# Designing a minibinder against Thermovirga acylphosphatase

The target is acylphosphatase from Thermovirga.

Target sequence: MSQKAAHVRIIGHVQGVGFRWQAMLLARSLNIDGWIRNCQDGTVEAFIQGEKDAVTQMLQWLKIGPPRAKVEALEVSWCETGHEIKGFNIIG

Starting binder sequence: MRRRRVSSTADGVTLVAELSDDRVKIFRPGEDADRDALARFVRRDGVWSFYDPYDKTGEPYPVEAGLTAEALAEQVAAALALSVAEMLAILRRR

Predicted starting complex, target first:
């Protein structure tokens, strides 16, 4: 029903643990558009856009990550919807 | 050593899978399959393991171990926007 969009920074032991791969698989299964990348400072950054409940589920998973991840903080910045991004892709 | 490449485009994004008898590497076109891979799968003793190529420790601990060929195909099919049946057929070819 309603659309939500968010920019997310994921802080912790989150690179090299399959975070981007598993996030992509989940996002696609939830029909979430956006992207995810590793940042030079060791964090992971993502943009997610989709149906309200799907975005909520995605954020809940991002707080945990894959088994080897240790997510210490999740910074969420809500954004306007309507971005022309289709699909969910690893961009870096 | 025999290698194959399969590429697929979904929503304007193309990914390439490079496959050999015991390895699958996923990467973006124009990038290096070893240096810039997004995912690496390795088969040993009949089962597959997933590795994150960005693991900076240099240690070959899998992120996920004990994957069947079907489980691997489900992940790669989702990434390449192929059917699981298509991906299984590709994985089974020599």
């Amino acid at each position: 029903m309603s659309q939500k969009a968010a920019h997310v920074r994921i802080i912790g032991h989150v690179q090299g643990v399959g975070f981007r791969w598993q996030a992509m698989l989940l996002a696609r299964s939830l029909n979430i558009d956006g992207w995810i990348r590793n940042c030079q400072d060791g964090t992971v950054e993502a943009f997610i856009q989709g149906e309200k409940d799907a975005v909520t589920q995605m954020l809940q998973w991002l707080k945990i990550g894959p088994p080897r991840a240790k997510v210490e903080a999740l910074e969420v910045s809500w954004c306007e919807t309507g971005h022309e991004i289709k699909g969910f892709n690893i961009i870096g | 050593m025999r290698r194959r490449r399969v590429s697929s485009t979904a929503d304007g994004v193309t990914l390439v899978a490079e496959l050999s008898d015991d390895r699958v590497k996923i990467f973006r076109p124009g990038e290096d399959a070893d240096r810039d891979a997004l995912a690496r799968f390795v088969r040993r003793d009949g089962v597959w393991s997933f590795y994150d190529p960005y693991d900076k420790t240099g240690e070959p601990y899998p992120v996920e171990a004990g994957l069947t060929a079907e489980a691997l195909a489900e992940q790669v099919a989702a990434a390449l926007a192929l059917s699981v049946a298509e991906m299984l057929a590709i994985l089974r070819r020599r």

All structures and outcomes here are computed predictions, untested by experiment.

## Step 1: A39L+A79D

Q: What happens when the binder's strand residue A39 becomes leucine and its helix residue A79 becomes aspartate?

A: Binding is predicted to weaken sharply, so the starting design remains the current lead. Both alanines lie against target W21, and the backbone of A79 hydrogen-bonds to target R28. The variant has no reliable placement. Extra bulk or charge may fit poorly beside the tryptophan.

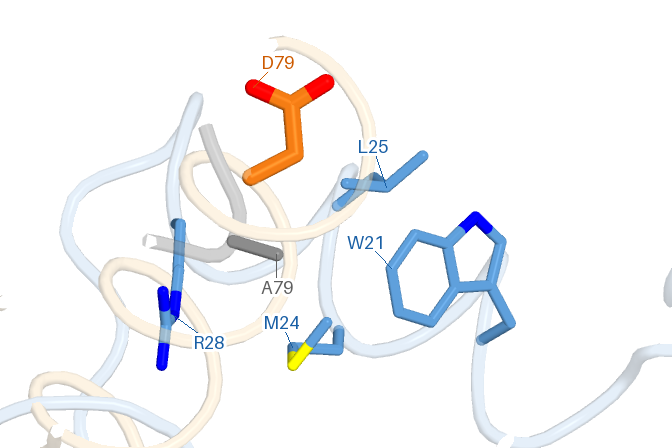
A79D overlaid on the earlier pose near target W21 and R28, with the old side chain gray, the new one orange and target residues blue. Here and below, any dashes link polar atoms that lie close in one sampled model; the description keeps to bonds found in a majority of the models.

## Step 2: A39Q+F41L+A78L

Q: How do glutamine and leucine in the fourth strand fare, together with leucine in the first helix?

A: The calculation strongly disfavors them, and they are dropped. Binder A39 and F41 both touch target W21, while the backbone of A78 bonds to target R28. No dependable complex emerges, perhaps because the surface fitting the tryptophan is reshaped.

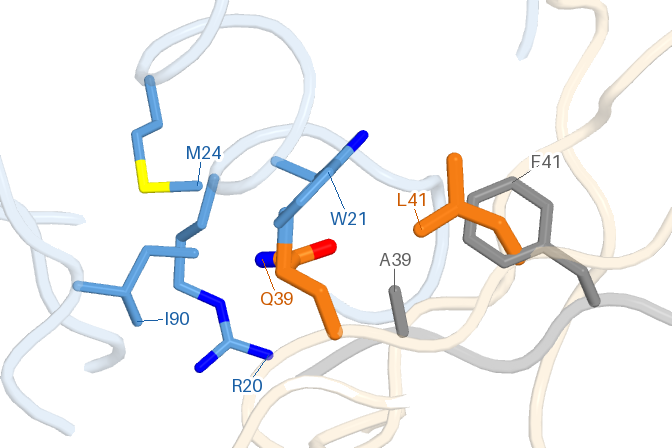
A39Q+F41L near target R20, W21, M24 and I90.

## Step 3: A10H+D11G

Q: What follows from histidine at the end of the first strand and glycine in the adjoining loop?

A: This pair is predicted to bind better and becomes the current lead. Binder A10 has no stable contact, whereas H10 rests against target R28 and G87 and makes a backbone hydrogen bond to target N89. Binder D11 leans on target K86, while G11 only grazes K86 and N89. The ring probably extends the interface, and glycine may ease the turn, but their contributions cannot be separated.

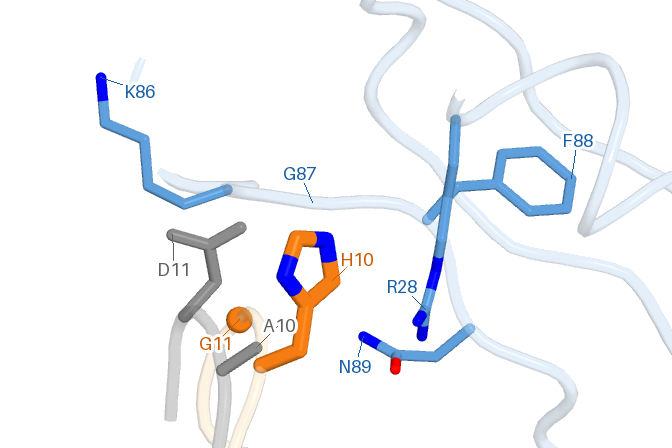
A10H+D11G beside target R28, K86, G87 and N89.

## Step 4: R28P+F41I

Q: Can the binder take proline at loop position 28 and isoleucine at strand position 41?

A: The result is a large predicted loss, and neither change is kept. Binder R28 hydrogen-bonds to the backbone of target I91, and F41 meets target W21. The variant cannot be placed with confidence. Proline cannot donate that bond, and isoleucine lacks a flat aromatic face, so either could matter.

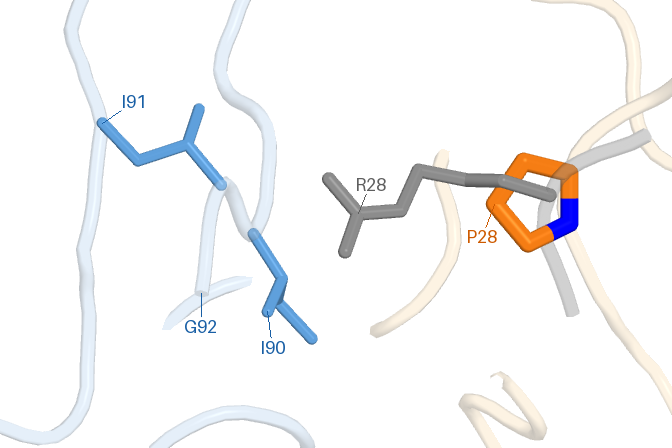
R28P overlaid on the earlier pose near target I90, I91 and G92.

## Step 5: D52E+D55L+P62G

Q: What comes of lengthening one loop acid, making another hydrophobic and replacing a loop proline?

A: The set is predicted to be very harmful and is discarded. Binder D52 hydrogen-bonds to the backbone of target V17 and G18. E52 keeps the G18 bond and forms a salt bridge with target R20, but loses V17. Binder residue 55 trades target G16 for N38, and residue 62 still only brushes target R68. Binder Y61 gains target G16, while H10 and V63 lose target G87 and G18, respectively. The longer acid may fit the target's backbone less well.

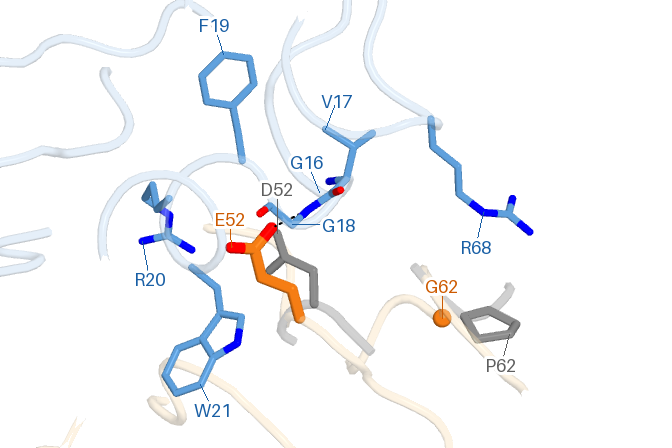
D52E+P62G near target G16, V17, G18, R20 and R68.

## Step 6: R28Y+Q75V

Q: How does the binder respond to tyrosine in a loop and valine in its first helix?

A: It is predicted to bind much worse, so the current lead stands. Binder Y28 skims target I90 in place of the arginine's bond to I91. Binder Q75 hydrogen-bonds to target W21 and touches L25, but the shorter, nonpolar valine scarcely reaches W21. Binder H10 also loses target G87. The missing hydrogen bonds are a plausible cause.

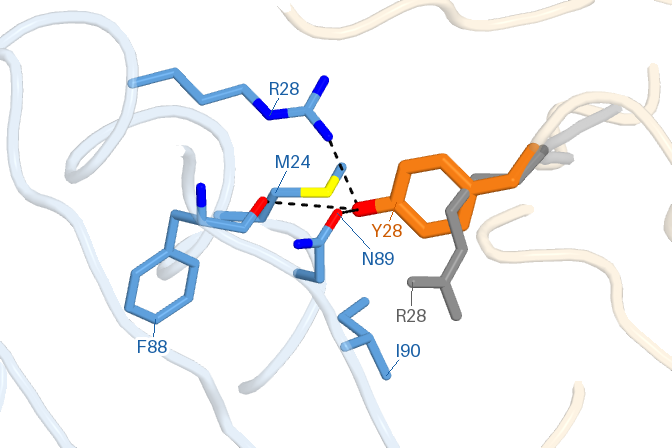
R28Y near target F88, N89 and I90, with the old binder overlaid on the new pose.

## Step 7: F41I+F50L

Q: What if phenylalanines in two neighboring binder strands become aliphatic?

A: A steep loss is predicted, and the pair is set aside. Both rings contact target W21, and F50 also covers target G18. No trustworthy pose remains. Removing both may leave the tryptophan poorly supported, although F41I also appears in step 4 and could be harmful alone.

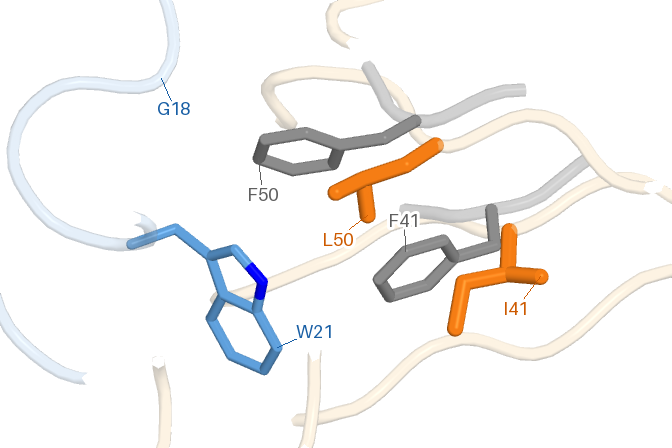
F41I+F50L overlaid on the earlier pose near target G18 and W21.

## Step 8: F50I+Y61V

Q: How do β-branched side chains fare at strand position 50 and loop position 61?

A: They are heavily disfavored by the calculation and go no further. Binder F50 contacts target G18 and W21, while Y61 lies against target R68 and bonds to it through its backbone. The variant's position is uncertain. Branching close to the backbone may spoil the fit at either site.

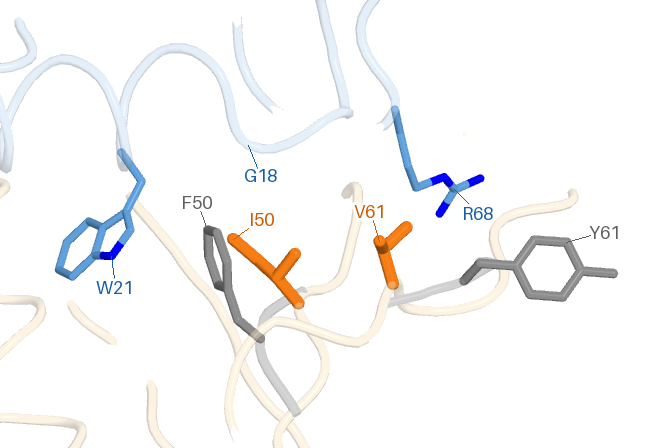
F50I+Y61V overlaid on the earlier pose near target G18, W21 and R68.

## Step 9: D52S+Y61H

Q: What is the effect of serine and histidine at these two loop positions?

A: The changes are predicted to weaken binding greatly and are not retained. The model finds no convincing arrangement to replace the contacts of binder D52 with target G16–G18 and Y61 with target R68. Backbone NH groups suit a carboxylate, and short, neutral serine is probably a poor substitute, though histidine may also contribute.

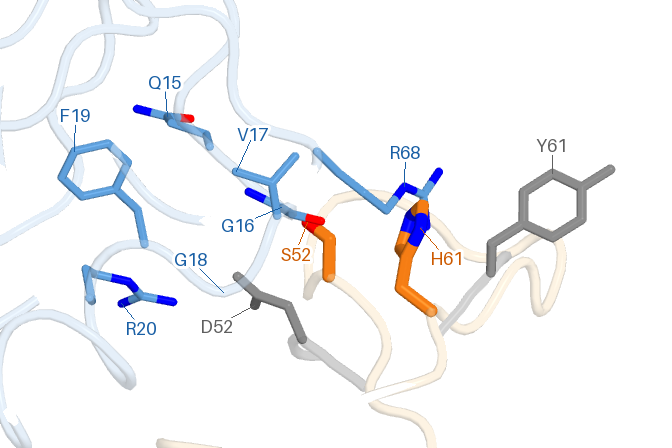
D52S+Y61H overlaid on the earlier pose near target G16, V17, G18 and R68.

## Step 10: V13I+R28Y

Q: What does a slightly larger residue in the second strand do alongside tyrosine at 28?

A: Predicted binding falls sharply, leaving the current lead in place. The binder shifts, and neither new residue holds a contact. Binder residue 13 loses target N89, residue 28 loses I91, and D55 leaves target G16. R28Y is shared with step 6, which casts suspicion on it without isolating it.

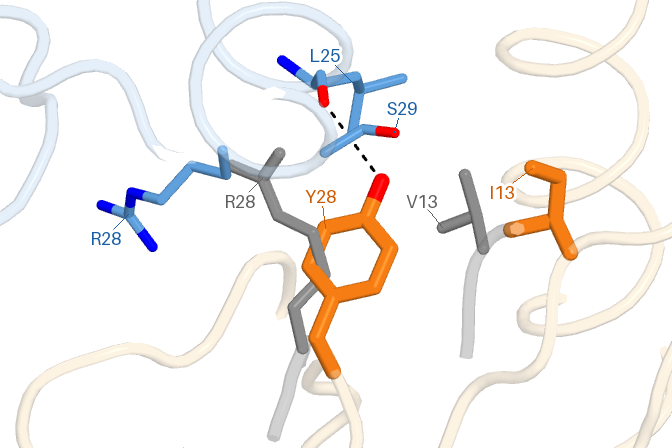
V13I+R28Y near target L25, R28 and S29, with the old binder overlaid on the new pose.

## Step 11: R28E+F41H

Q: What results from reversing the charge at binder position 28 and putting a polar ring at 41?

A: The calculation disfavors this by a wide margin, and it is rejected. No credible pose is found. Glutamate cannot donate the arginine's hydrogen bond to target I91, and histidine offers target W21 a smaller, less hydrophobic face. Either could explain the loss.

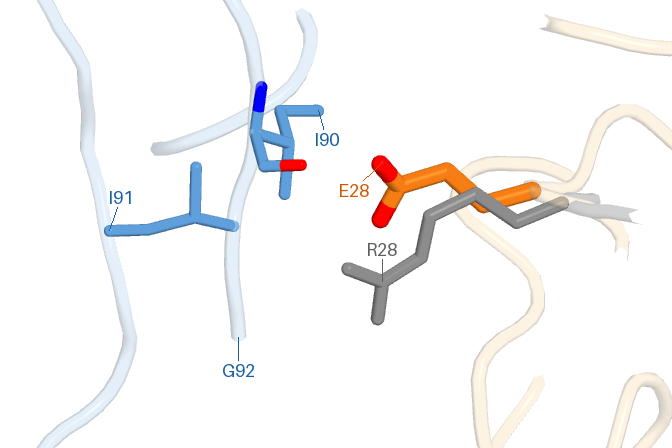
R28E overlaid on the earlier pose near target I90, I91 and G92.

## Step 12: I26Y+F50W+P62Y

Q: How does the binder fare with larger aromatics in two strands and a loop?

A: They are predicted to be severely harmful and are not carried forward. Binder I26 and F50 already touch target W21, while P62 just grazes target R68. The complex becomes ill-defined, possibly because the bigger rings crowd the tryptophan.

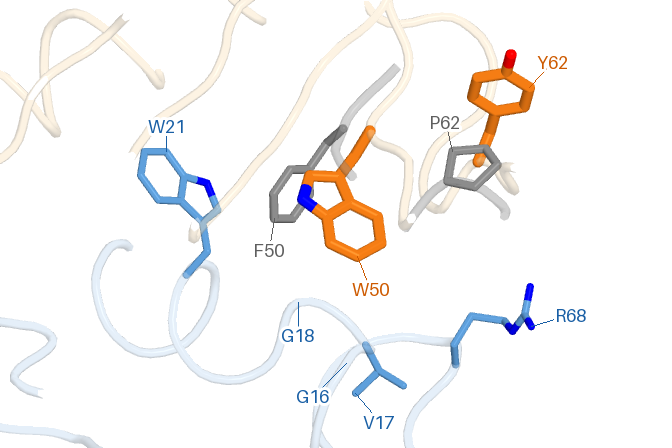
F50W+P62Y near target V17, G18, W21 and R68.

## Step 13: F50N+V63A+Q75A

Q: What happens when two strand residues and a helix residue all shrink?

A: A major predicted loss follows, so the current lead stays. Binder N50 hardly meets target W21 and Q22, A63 gives up target V17 and G18, and A75 loses target W21 and L25. The binder moves, bringing L38 to target W21 and both D52 and D55 to target R68, while H10 loses its contacts. Too little nonpolar surface may remain to hold the original orientation.

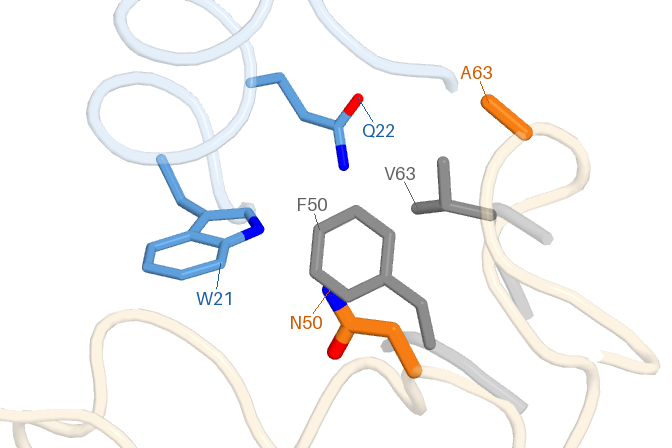
F50N+V63A near target W21 and Q22, with the old binder overlaid on the new pose.

## Step 14: F50L+Y54T

Q: What follows from leucine at strand position 50 and threonine at loop position 54?

A: The pair is predicted to be helpful and becomes the current lead. Binder L50 keeps target W21 but no longer covers G18. Binder Y54 rests on target Q15 and N38, whereas T54 only brushes G16, R20 and N38. These sparser contacts do not explain the gain. Leucine is evidently tolerated here with F41 present, which points toward F41I, or the combination, as the trouble in step 7.

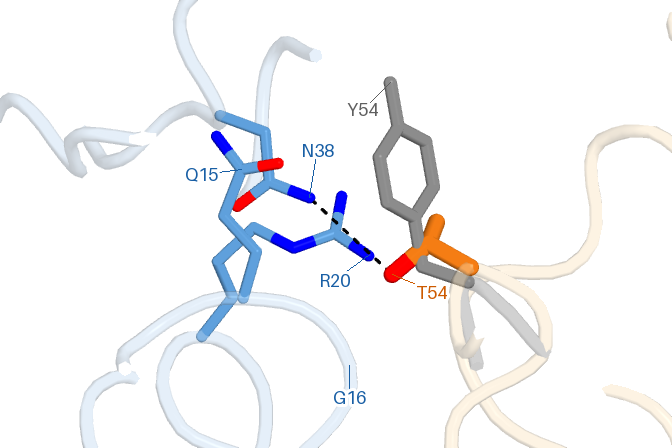
Y54T near target Q15, G16, R20 and N38.

## Step 15: G11A+D52E+Q75T

Q: How do two slightly larger loop residues combine with threonine in the first helix?

A: The variant is predicted to bind far worse and is dropped. Binder A11 gains a backbone bond with target G87, which V13 now touches. E52 bonds to the backbone of target G16, G18 and F19 and keeps the R20 salt bridge, but again loses V17. T75 still bonds to target W21 but loses L25. Binder H10 loses target R28 and N89, and binder R28 no longer rests on I91. The new hydrogen bonds apparently cannot offset these losses.

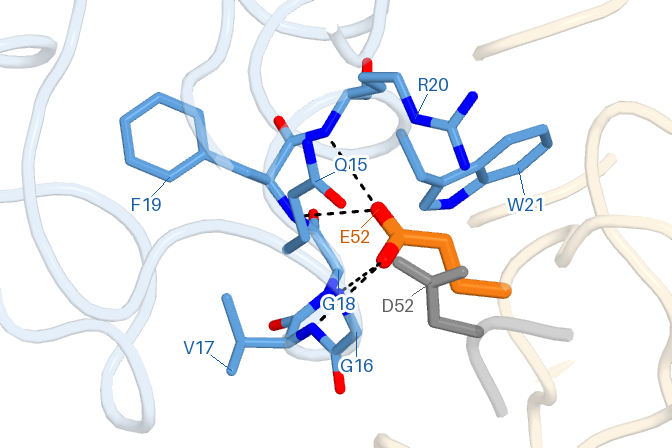
D52E beside target G16, V17, G18, F19 and R20.

## Step 16: L19F+Y61E+I90L

Q: What does glutamate at loop position 61 do, together with hydrophobic swaps in the second strand and second helix?

A: The calculation favors this set, making it the current lead. Binder Y61 lies against target R68, whereas E61 forms a salt bridge and a backbone hydrogen bond with it. Binder positions 19 and 90 have no lasting target contact before or after. Charge pairing is the likeliest explanation, though indirect effects of the other changes remain possible.

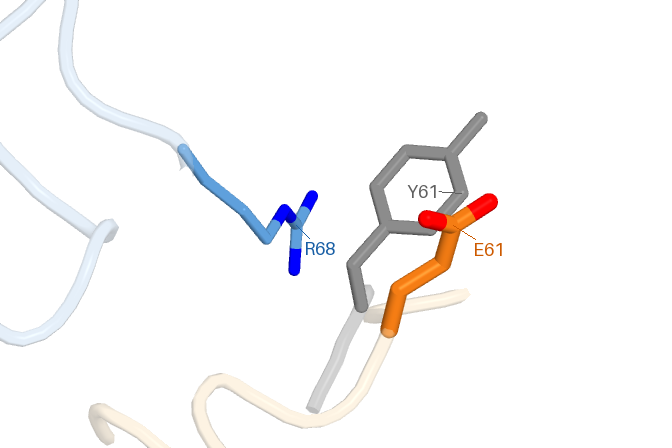
Y61E beside target R68.

## Step 17: E61L+E64L

Q: What if binder glutamates in a loop and the sixth strand both become leucine?

A: Binding is predicted to weaken markedly, and the current lead is retained. Binder L61 abandons target R68 for V17 and G18, and L64 reaches target W21, whereas E64 only grazes Q22. Binder V63 moves from target V17 and G18 to Q22 and P67, and Q75 loses target L25. The new hydrophobic contacts seem to displace useful ones while sacrificing the salt bridge.

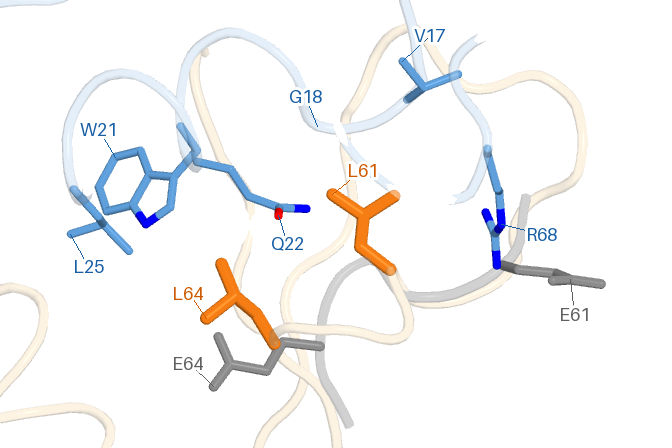
E61L+E64L near target V17, G18, W21 and R68, with the old binder overlaid on the new pose.

## The resulting design

The best design comes from step 16 and carries A10H+D11G+L19F+F50L+Y54T+Y61E+I90L. It is predicted to bind far better than the start, with a confidently modelled interface.

Final binder sequence: MRRRRVSSTHGGVTLVAEFSDDRVKIFRPGEDADRDALARFVRRDGVWSLYDPTDKTGEPEPVEAGLTAEALAEQVAAALALSVAEMLALLRRR

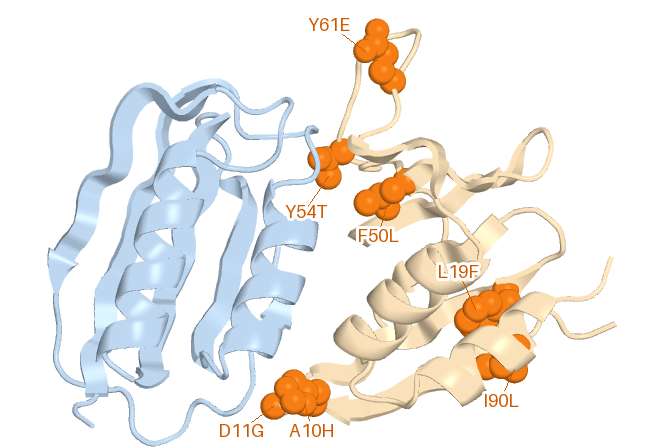
The final complex, with the target pale blue, the binder pale orange and side chains that differ from the start as orange spheres.

## What this target wants from a binder

Because changes come in groups, preferences at single positions are inferences. The predictions favor a snug, mostly nonpolar pocket for target W21, built from binder I26, small A39 and A79, aromatic F41 and L50. Binder Q75 adds a hydrogen bond to W21 and reaches target L25.

At the target's G16–G18 loop, they favor a short acid, binder D52, which meets the backbone and target R20, with V63 covering V17 and G18. Another acid, binder E61, suits target R68. Near the target's C-terminus, they favor binder H10 beside G11, V13 against target N89, L38 against target I90, and binder R28 bonding to the backbone of I91.

The calculations disfavor variants that crowd or hollow out the tryptophan pocket, replace binder R28, F41 or Q75, lengthen or neutralize D52, or trade the E61 salt bridge for hydrophobic contact.